User: The target is a DUF4177 domain-containing protein from Actinomycetes: MAEYETHQLQLPRTVSRRVVRQLLVDRAERGGWELLRVRVHPDGRRVVTLRRRIIRVTKTMPPTGAWASAL

The starting antibody Fv, numbered sequentially along each chain, is: VH: QVQLQESGPGLVKPSETLSLTCTVSGGSISKSLYSSSWIRQHPGKGLEWIGYILLNEHIAYNPSLKSRVTISVDTSKNQFSLKLSSVTAADTAVYYCAGEDRASTNGFSNPLDVWGQGTTVTVSS VL: DIQMTQSPSSLSASVGDRVTITCRASQSDDGNLNWYQQKPGKAPKLLIYAASKLQSGVPSRFSGSGSGTDFTLTISSLQPEDFATYYCQQADIGTSAFGQGTKVEIK

Co-folded model of the target and the binder:
Amino acid sequence: MAEYETHQLQLPRTVSRRVVRQLLVDRAERGGWELLRVRVHPDGRRVVTLRRRIIRVTKTMPPTGAWASAL
Amino acid sequence: QVQLQESGPGLVKPSETLSLTCTVSGGSISKSLYSSSWIRQHPGKGLEWIGYILLNEHIAYNPSLKSRVTISVDTSKNQFSLKLSSVTAADTAVYYCAGEDRASTNGFSNPLDVWGQGTTVTVSS
Amino acid sequence: DIQMTQSPSSLSASVGDRVTITCRASQSDDGNLNWYQQKPGKAPKLLIYAASKLQSGVPSRFSGSGSGTDFTLTISSLQPEDFATYYCQQADIGTSAFGQGTKVEIK
Repeated sequence: MAEYETHQLQLPRTVSRRVVRQLLVDRAERGGWELLRVRVHPDGRRVVTLRRRIIRVTKTMPPTGAWASAL
Repeated sequence: QVQLQESGPGLVKPSETLSLTCTVSGGSISKSLYSSSWIRQHPGKGLEWIGYILLNEHIAYNPSLKSRVTISVDTSKNQFSLKLSSVTAADTAVYYCAGEDRASTNGFSNPLDVWGQGTTVTVSS
Repeated sequence: DIQMTQSPSSLSASVGDRVTITCRASQSDDGNLNWYQQKPGKAPKLLIYAASKLQSGVPSRFSGSGSGTDFTLTISSLQPEDFATYYCQQADIGTSAFGQGTKVEIK
């Protein structure tokens, strides 16, 4: 089963749609983040939830979860 | 490897404008940084956030300084700048530039993982 | 405007001690809290981001926890190089605030 981590951003109304799109594109391309949800408040604030799959590496980096240490 | 270096005068007279520049090397502002920030530290005191530029477009300022602060970017010179008007002795501090490296995979939480070494500015007659 | 209050302002500890520093935000803002270490004459260094995630190259004796308004930095076994001042930072798009700092000194 895939495990996911999430991250939530609150984006004030003053952040342009173009900047928001660029942030999401960059996070997808550079970190594998995918958009899970956007909630738009009446005042124009957006709450953006991102997720990405946790990938465990057994040898070259400190483990980020218990799985890698079982090896 | 992105590196940041502050430059500008170390002594500024009261009522004048403090002007600092942060030069980016080892990468370009537009390709290497998500955000470019200014932070200061008064003698013997803690860190105070001044403001930032996100993706060379969105600018935000500390509300307590907003009326006196301008932050700008010049991508052709690979620099971003701070101007603080009407300075007093209370503006004497070490000024840092800092930023979030675009190579980060941490989501967007604005962690300042790249710092300049700081420059001391004294406001004195 | 968000204010961050660190506790304690200073503490004295010995090598090998477990050290705990807390940070309280005046408003809840889930998960966007960073911790920095600063030594005299040096720029701050990022230790922990997103409340609990360890920055690359930071020793595993450092850990962060918390959510909402209350956050904790823990050093599980203090080393000589850990005597420094520590800052929390609430960082969000559109605003940022640092705590006033916690100085960790030799007992």

Expert: Every structure and change in binding described here is a prediction, not a measurement.

User: What does heavy S109->Y do?

Expert: Heavy S109, in CDR-H3, grazes target H7 and L9. Predicted affinity is about the same, so the start remains the working design. Tyrosine only brushes target R27, suggesting that the ring finds little to rest on.

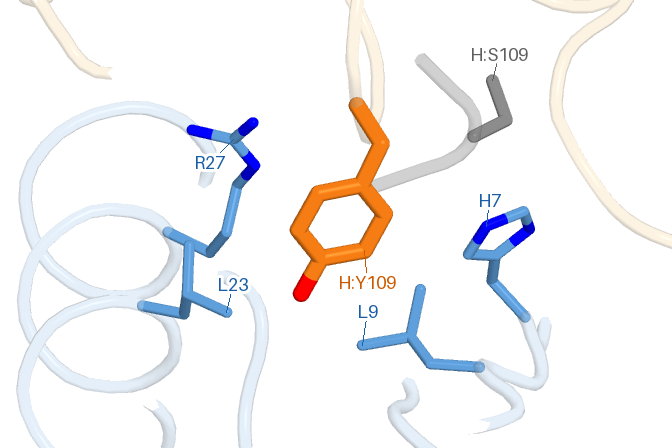
Heavy S109->Y is shown with the old side chain gray, the new one orange, and target H7, L9, L23 and R27 blue. Only one of the repeated predictions is pictured each time, with dashes for its possible hydrogen bonds; the description keeps to bonds found in a majority of the models.

User: What about heavy E57->G/F108->V?

Expert: Heavy E57, in CDR-H2, forms a salt bridge with target R18, hydrogen-bonds to S16 and touches V19. Heavy F108, in CDR-H3, lies against target L9, L23 and R27, with a backbone hydrogen bond to H7. The mutant is predicted to bind worse and is dropped. It cannot be placed reliably, so lost charge pairing and lost bulk are only possible causes.

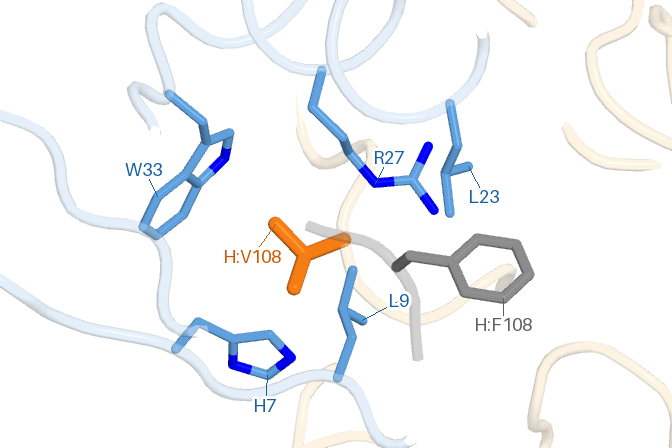
Heavy F108->V appears with target H7, L9, L23, R27 and W33.

User: And heavy Y34->H/H58->Y?

Expert: Heavy Y34, in CDR-H1, rests on the target helix at L23, D26 and R27, and heavy H58, in CDR-H2, on the target loop at T14 and V15. The predicted effect is positive, and this becomes the working design. Heavy H34 hydrogen-bonds to target D26 and R27, while heavy Y58 keeps the loop contacts. Histidine can both donate and accept hydrogen bonds, which may suit this charged patch, though neither swap is tested alone.

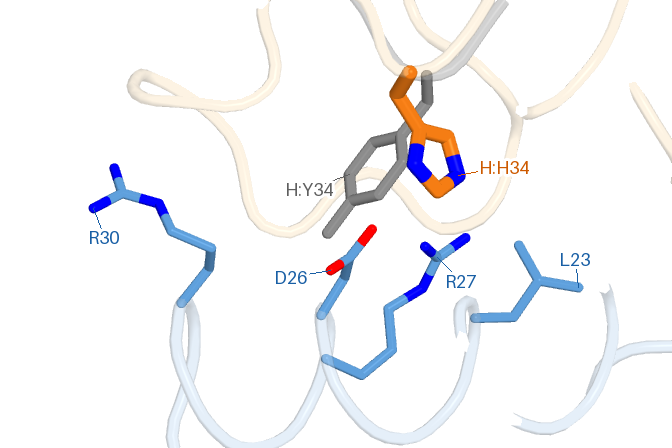
Heavy Y34->H is drawn beside target L23, D26, R27 and R30.

User: How does heavy S104->F/T105->S fare?

Expert: Both CDR-H3 residues just reach target R30. The mutant scores level with the working design and is not kept. Heavy F104 has no lasting contact, and heavy S105 skims target R27 and R30, so neither seems to add much.

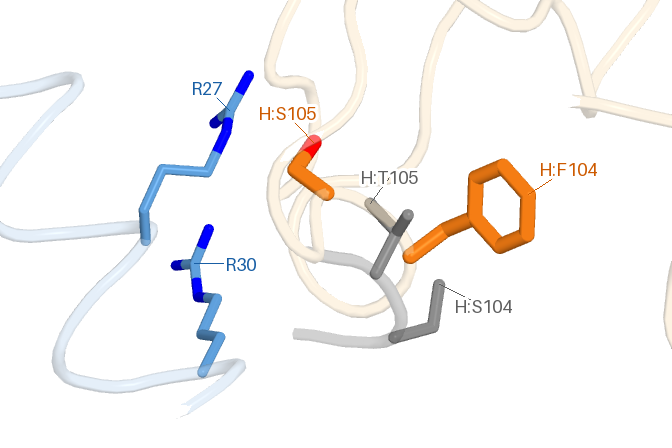
Heavy S104->F/T105->S is shown with target R27 and R30.

User: What happens with heavy L55->F?

Expert: Heavy L55, in CDR-H2, sits against target Q22 and L23 and makes a backbone hydrogen bond to R18. Predicted affinity is lower, so leucine stays. Phenylalanine keeps the packing and reaches target D26, but the backbone bond disappears and heavy Y58 shifts from target T14 to V19. The larger ring may disturb how CDR-H2 sits.

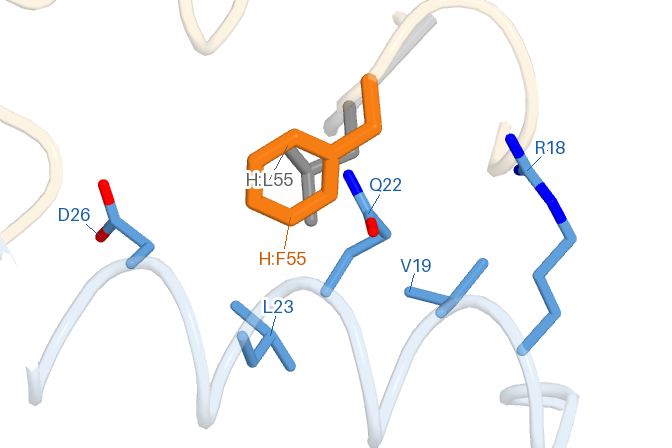
Heavy L55->F appears among target R18, V19, Q22, L23 and D26.

User: And heavy Y58->D/light D30->F?

Expert: Heavy Y58 covers target T14 and V15, and light D30, in CDR-L1, touches target Q8. This mutant is predicted to bind far worse and is discarded. No dependable pose emerges. Replacing a ring with a charge beside valine could be costly, but so could the bulky light-chain swap.

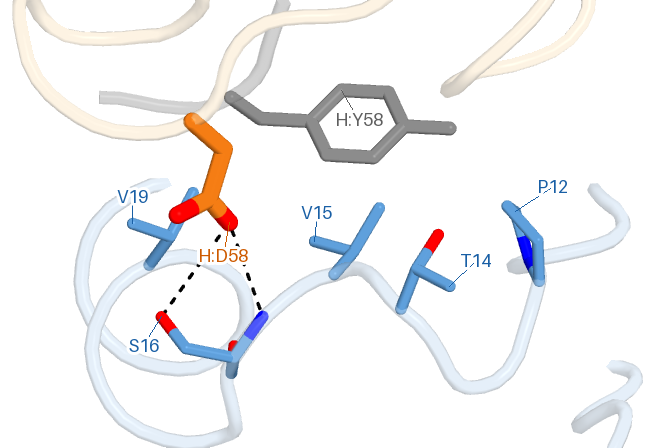
Heavy Y58->D is drawn with target P12, T14, V15, S16 and V19.

User: What about heavy Y58->F/N106->H?

Expert: Heavy Y58 lies on target T14 and V15, while heavy N106, in CDR-H3, grazes target R27. The predicted effect is negative, and neither swap is kept. Phenylalanine retains both contacts and adds target V19, and histidine has no stable partner. The contacts do not clearly explain the drop, which could come from either swap.

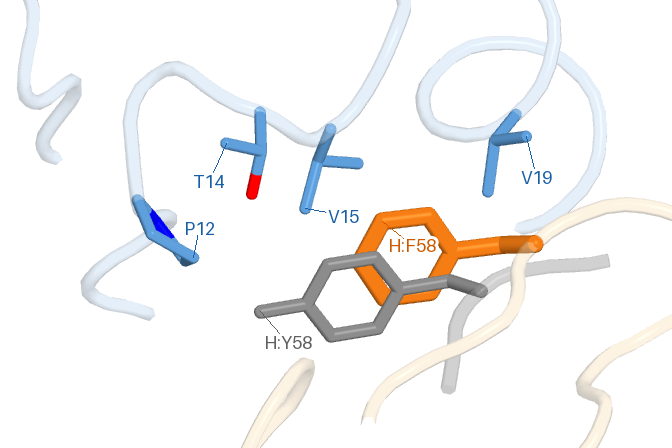
Heavy Y58->F is shown beside target P12, T14, V15 and V19.

User: What does heavy L55->F/light N32->D do?

Expert: Heavy L55 meets target R18, Q22 and L23, and light N32, in CDR-L1, hydrogen-bonds to target H7. The pair scores below the working design, which stands. Light D32 loses the H7 bond, but its cost is unclear because the heavy swap is unfavorable alone. Heavy F55 keeps the backbone bond this time, so ring shape may matter more than that bond.

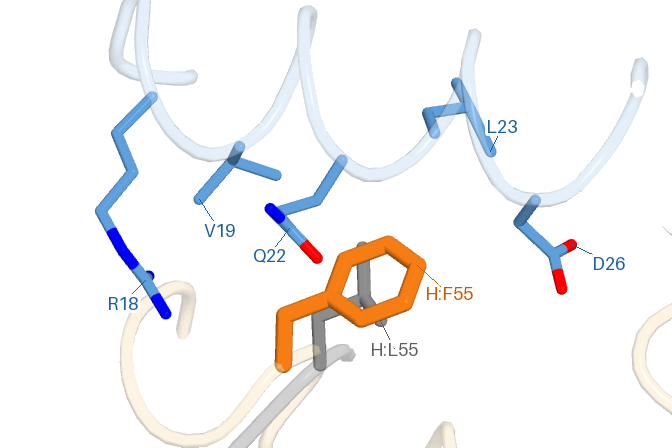
Heavy L55->F is pictured with target R18, V19, Q22, L23 and D26.

User: And heavy H34->E/F108->Y?

Expert: Heavy H34 bonds to target D26 and R27, and heavy F108 now contacts target H7, L9, R27, W33 and L50. Predicted affinity hardly moves, so the working design stays. Glutamate forms a salt bridge with target R27 but sits near the like-charged D26. Tyrosine hydrogen-bonds to target E5 but packs against only H7 and W33. These gains and losses may cancel.

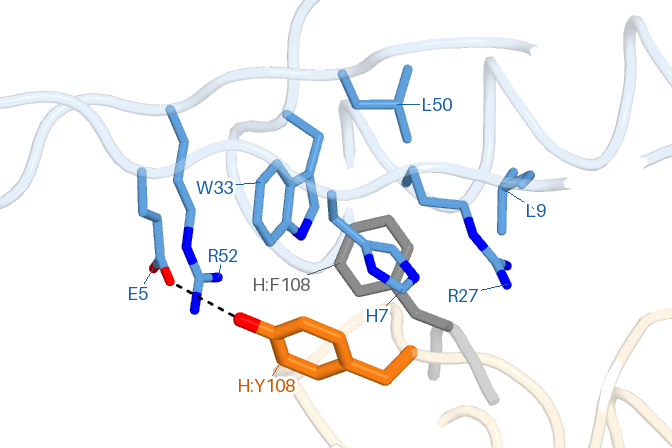
Heavy F108->Y appears with target E5, H7, L9, R27, W33, L50 and R52.

User: How about heavy S104->V/light D30->S?

Expert: Heavy S104 brushes target R30, and light D30 rests on target Q8. The predicted effect is neutral, and nothing carries forward. Valine finds no regular partner, serine skims target H7 and Q8, and heavy F108 loses target L9, R27 and L50. Those contacts may therefore contribute little.

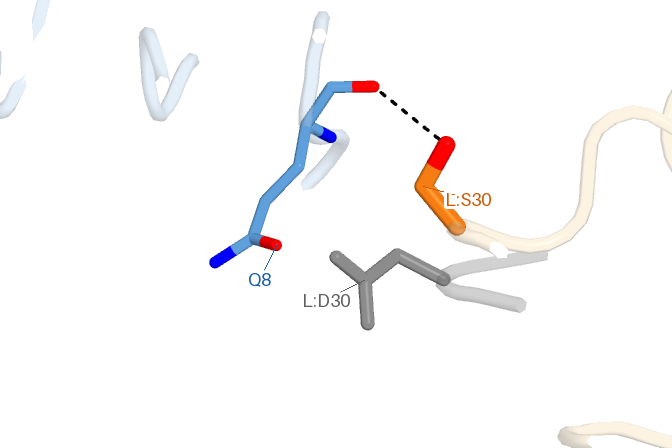
Light D30->S is shown next to target Q8.

User: What does heavy F108->Y do alone?

Expert: Heavy F108 touches target H7, L9, R27, W33 and L50. The mutant scores about the same, so phenylalanine stays. Tyrosine keeps only target H7 and W33, apparently the contacts that suffice. This also suggests that the earlier glutamate at heavy 34 is tolerated.

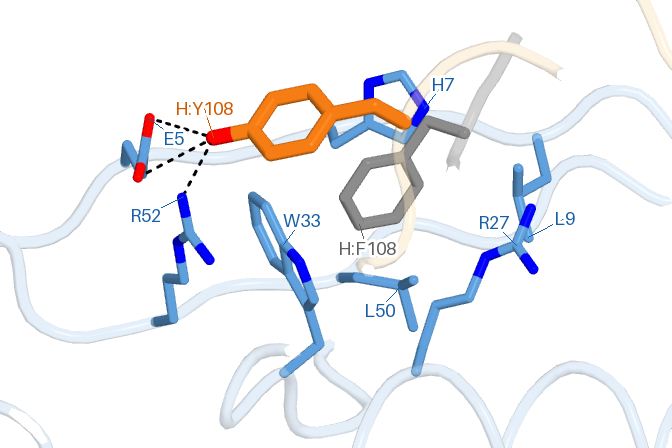
Heavy F108->Y is drawn among target E5, H7, L9, R27, W33, L50 and R52.

User: And heavy E57->W/light K53->E?

Expert: Heavy E57 pairs with target R18 and also contacts S16 and V19. Light K53, in CDR-L2, pairs with target E5, close to R52. Predicted affinity is far lower, and the mutant is set aside. Its pose is uncertain, but neither new residue could keep the old salt bridge, a plausible reason for the fall.

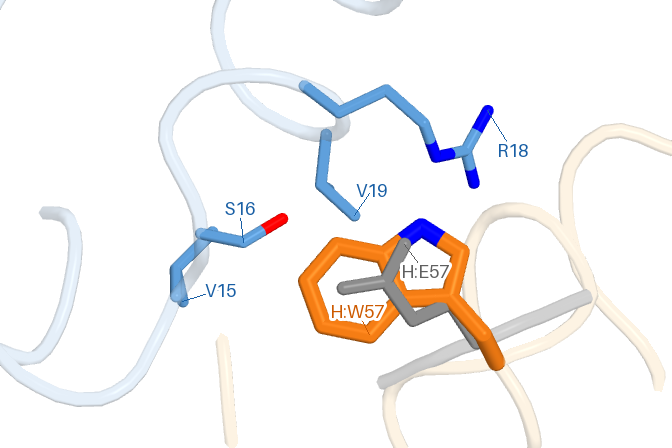
Heavy E57->W is laid onto the earlier design's pose, with target V15, S16, R18 and V19.

User: What about heavy T105->I/light G31->K?

Expert: Heavy T105 just reaches target R30, and light G31, in CDR-L1, grazes target H7. The mutant is predicted to bind better and becomes the working design. Isoleucine packs against target R30, while lysine has no settled contact in this model. A larger nonpolar side chain may suit arginine's aliphatic stem, but the two effects cannot be separated.

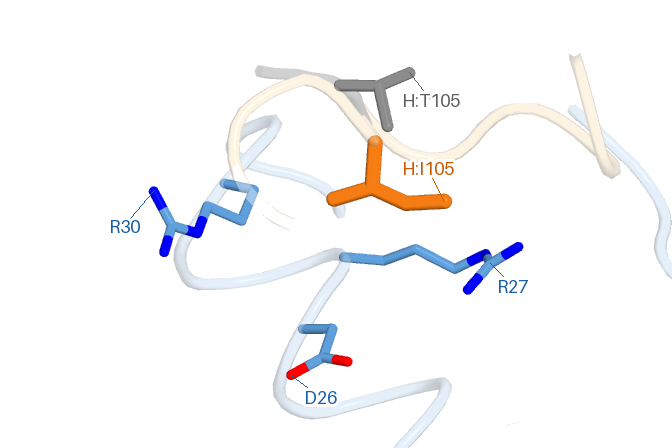
Heavy T105->I appears beside target D26, R27 and R30.

User: How does heavy L54->T fare?

Expert: Heavy L54, in CDR-H2, lies against target V19 and L23. The predicted effect is strongly negative, so leucine is retained. Threonine makes no lasting contact, and its neighbors suffer too: heavy L55 and E57 lose their hydrogen bonds to target R18 and S16, and heavy Y58 leaves target T14. Leucine probably anchors the loop on the helix's hydrophobic face, which a short polar side chain cannot do.

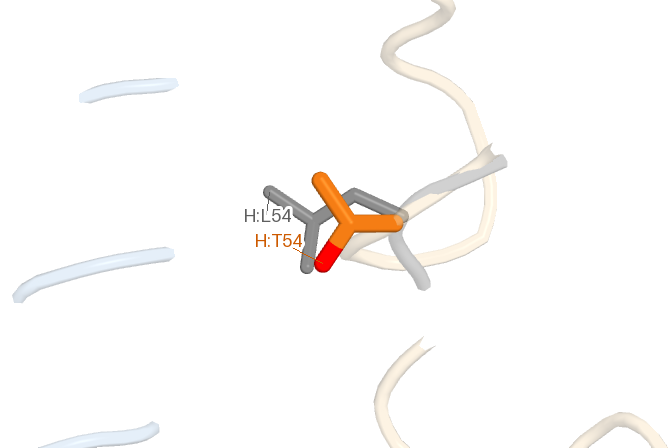
Heavy L54->T is shown with the old binder laid onto the new pose and no target residue near enough to draw.

User: And light D29->I?

Expert: Light D29, in CDR-L1, has no regular contact with the target. Predicted affinity is higher, making this the working design. Isoleucine has none either, but light D92, in CDR-L3, now packs against target L9 and Q10 and hydrogen-bonds to the Q10 backbone. The benefit is presumably indirect, perhaps through how the light-chain loops settle against the strand.

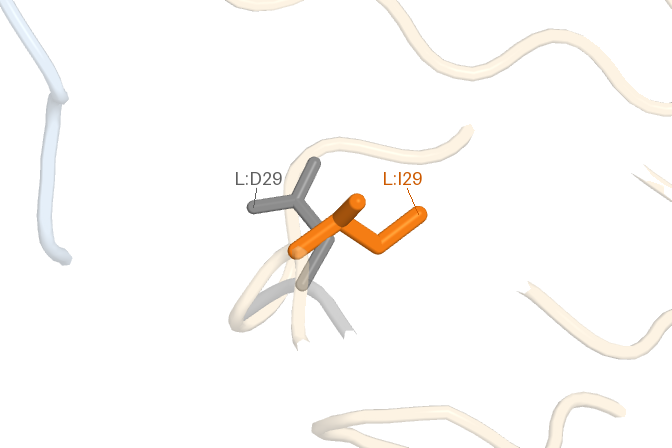
Light D29->I is shown with no target residue close enough to draw.

User: What does heavy F108->L do?

Expert: In the working design, heavy F108 rests on target H7 and W33. Predicted binding is essentially unchanged, and the swap is not adopted. Leucine touches the same pair, so an aromatic ring seems unnecessary.

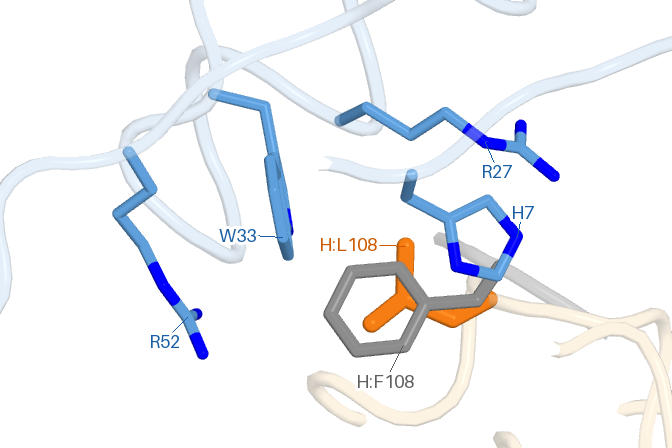
Heavy F108->L is drawn with target H7, R27, W33 and R52.

User: What about heavy H34->L/light N32->Q?

Expert: Heavy H34 hydrogen-bonds to target D26, and light N32 to target H7 and the Q8 backbone. The mutant scores below the working design and is dropped. Leucine lies on target L23 instead, and glutamine keeps only the Q8 bond. Light D30, K31 and D92 also lose strand contacts. Missing hydrogen bonds at either site could be responsible.

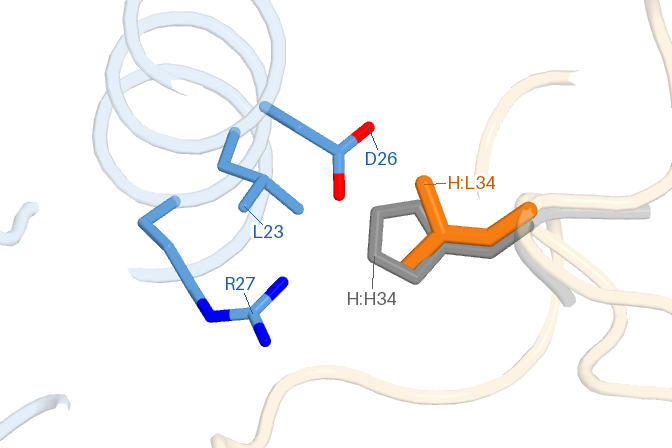
Heavy H34->L appears with target L23, D26 and R27.

User: And heavy H34->W/I105->M?

Expert: Heavy H34 bonds to target D26, while heavy I105 now only brushes target D26 and R30. Predicted affinity is lower, leaving the working design in place. Methionine rests on target R30. Tryptophan covers target Q22, L23 and D26 without the hydrogen bond, and heavy L54 and L55 both lose target L23. The big ring may crowd them out, although methionine could share the blame.

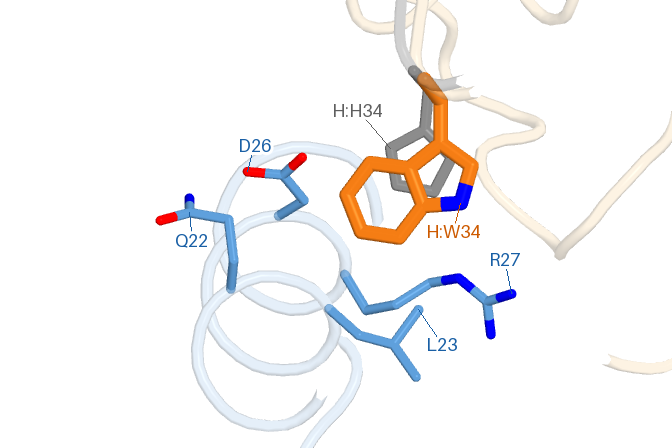
Heavy H34->W is shown beside target Q22, L23, D26 and R27.

User: Which design ranks highest overall?

Expert: The one carrying heavy Y34->H/H58->Y/T105->I and light D29->I/G31->K: VH: QVQLQESGPGLVKPSETLSLTCTVSGGSISKSLHSSSWIRQHPGKGLEWIGYILLNEYIAYNPSLKSRVTISVDTSKNQFSLKLSSVTAADTAVYYCAGEDRASINGFSNPLDVWGQGTTVTVSS VL: DIQMTQSPSSLSASVGDRVTITCRASQSIDKNLNWYQQKPGKAPKLLIYAASKLQSGVPSRFSGSGSGTDFTLTISSLQPEDFATYYCQQADIGTSAFGQGTKVEIK

It is predicted to bind far better than the start, with moderate confidence in the modelled interface.

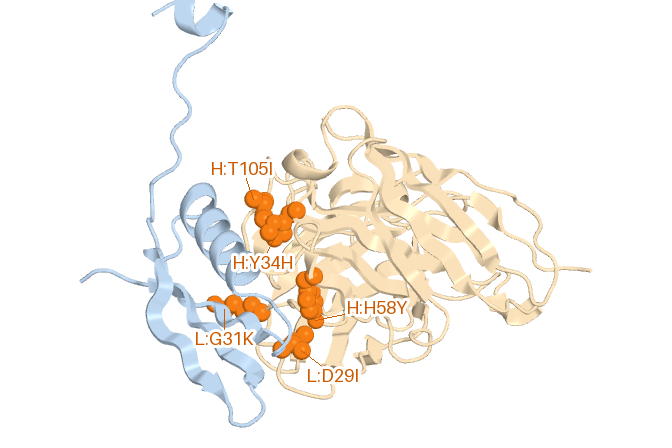
The whole final complex shows the target in pale blue, the binder in pale orange, and side chains that differ from the start as orange spheres.

User: What does this target want from a binder?

Expert: The predictions favor leucines at heavy 54 and 55 against target V19 and L23, flanked by glutamate at heavy 57 for target R18 and tyrosine at heavy 58 over target T14 and V15. By target D26, which pairs with heavy R102, they lean toward a medium-sized polar residue such as histidine at heavy 34. Heavy 108 accepts phenylalanine, tyrosine or leucine against target H7 and W33, and isoleucine at heavy 105 is favored together with light K31.

Along the target strand, the best model has hydrogen bonds from light D30, K31, N32 and D92, a salt bridge from light K53 to target E5, and nonpolar packing by light I93. Isoleucine is preferred to aspartate at light 29, without direct contact.

The predictions argue most clearly against threonine at heavy 54 and phenylalanine at heavy 55. With less certainty, because the swaps come in pairs, they also disfavor breaking the salt bridges to target R18 and E5, aspartate or phenylalanine at heavy 58, and leucine or tryptophan at heavy 34.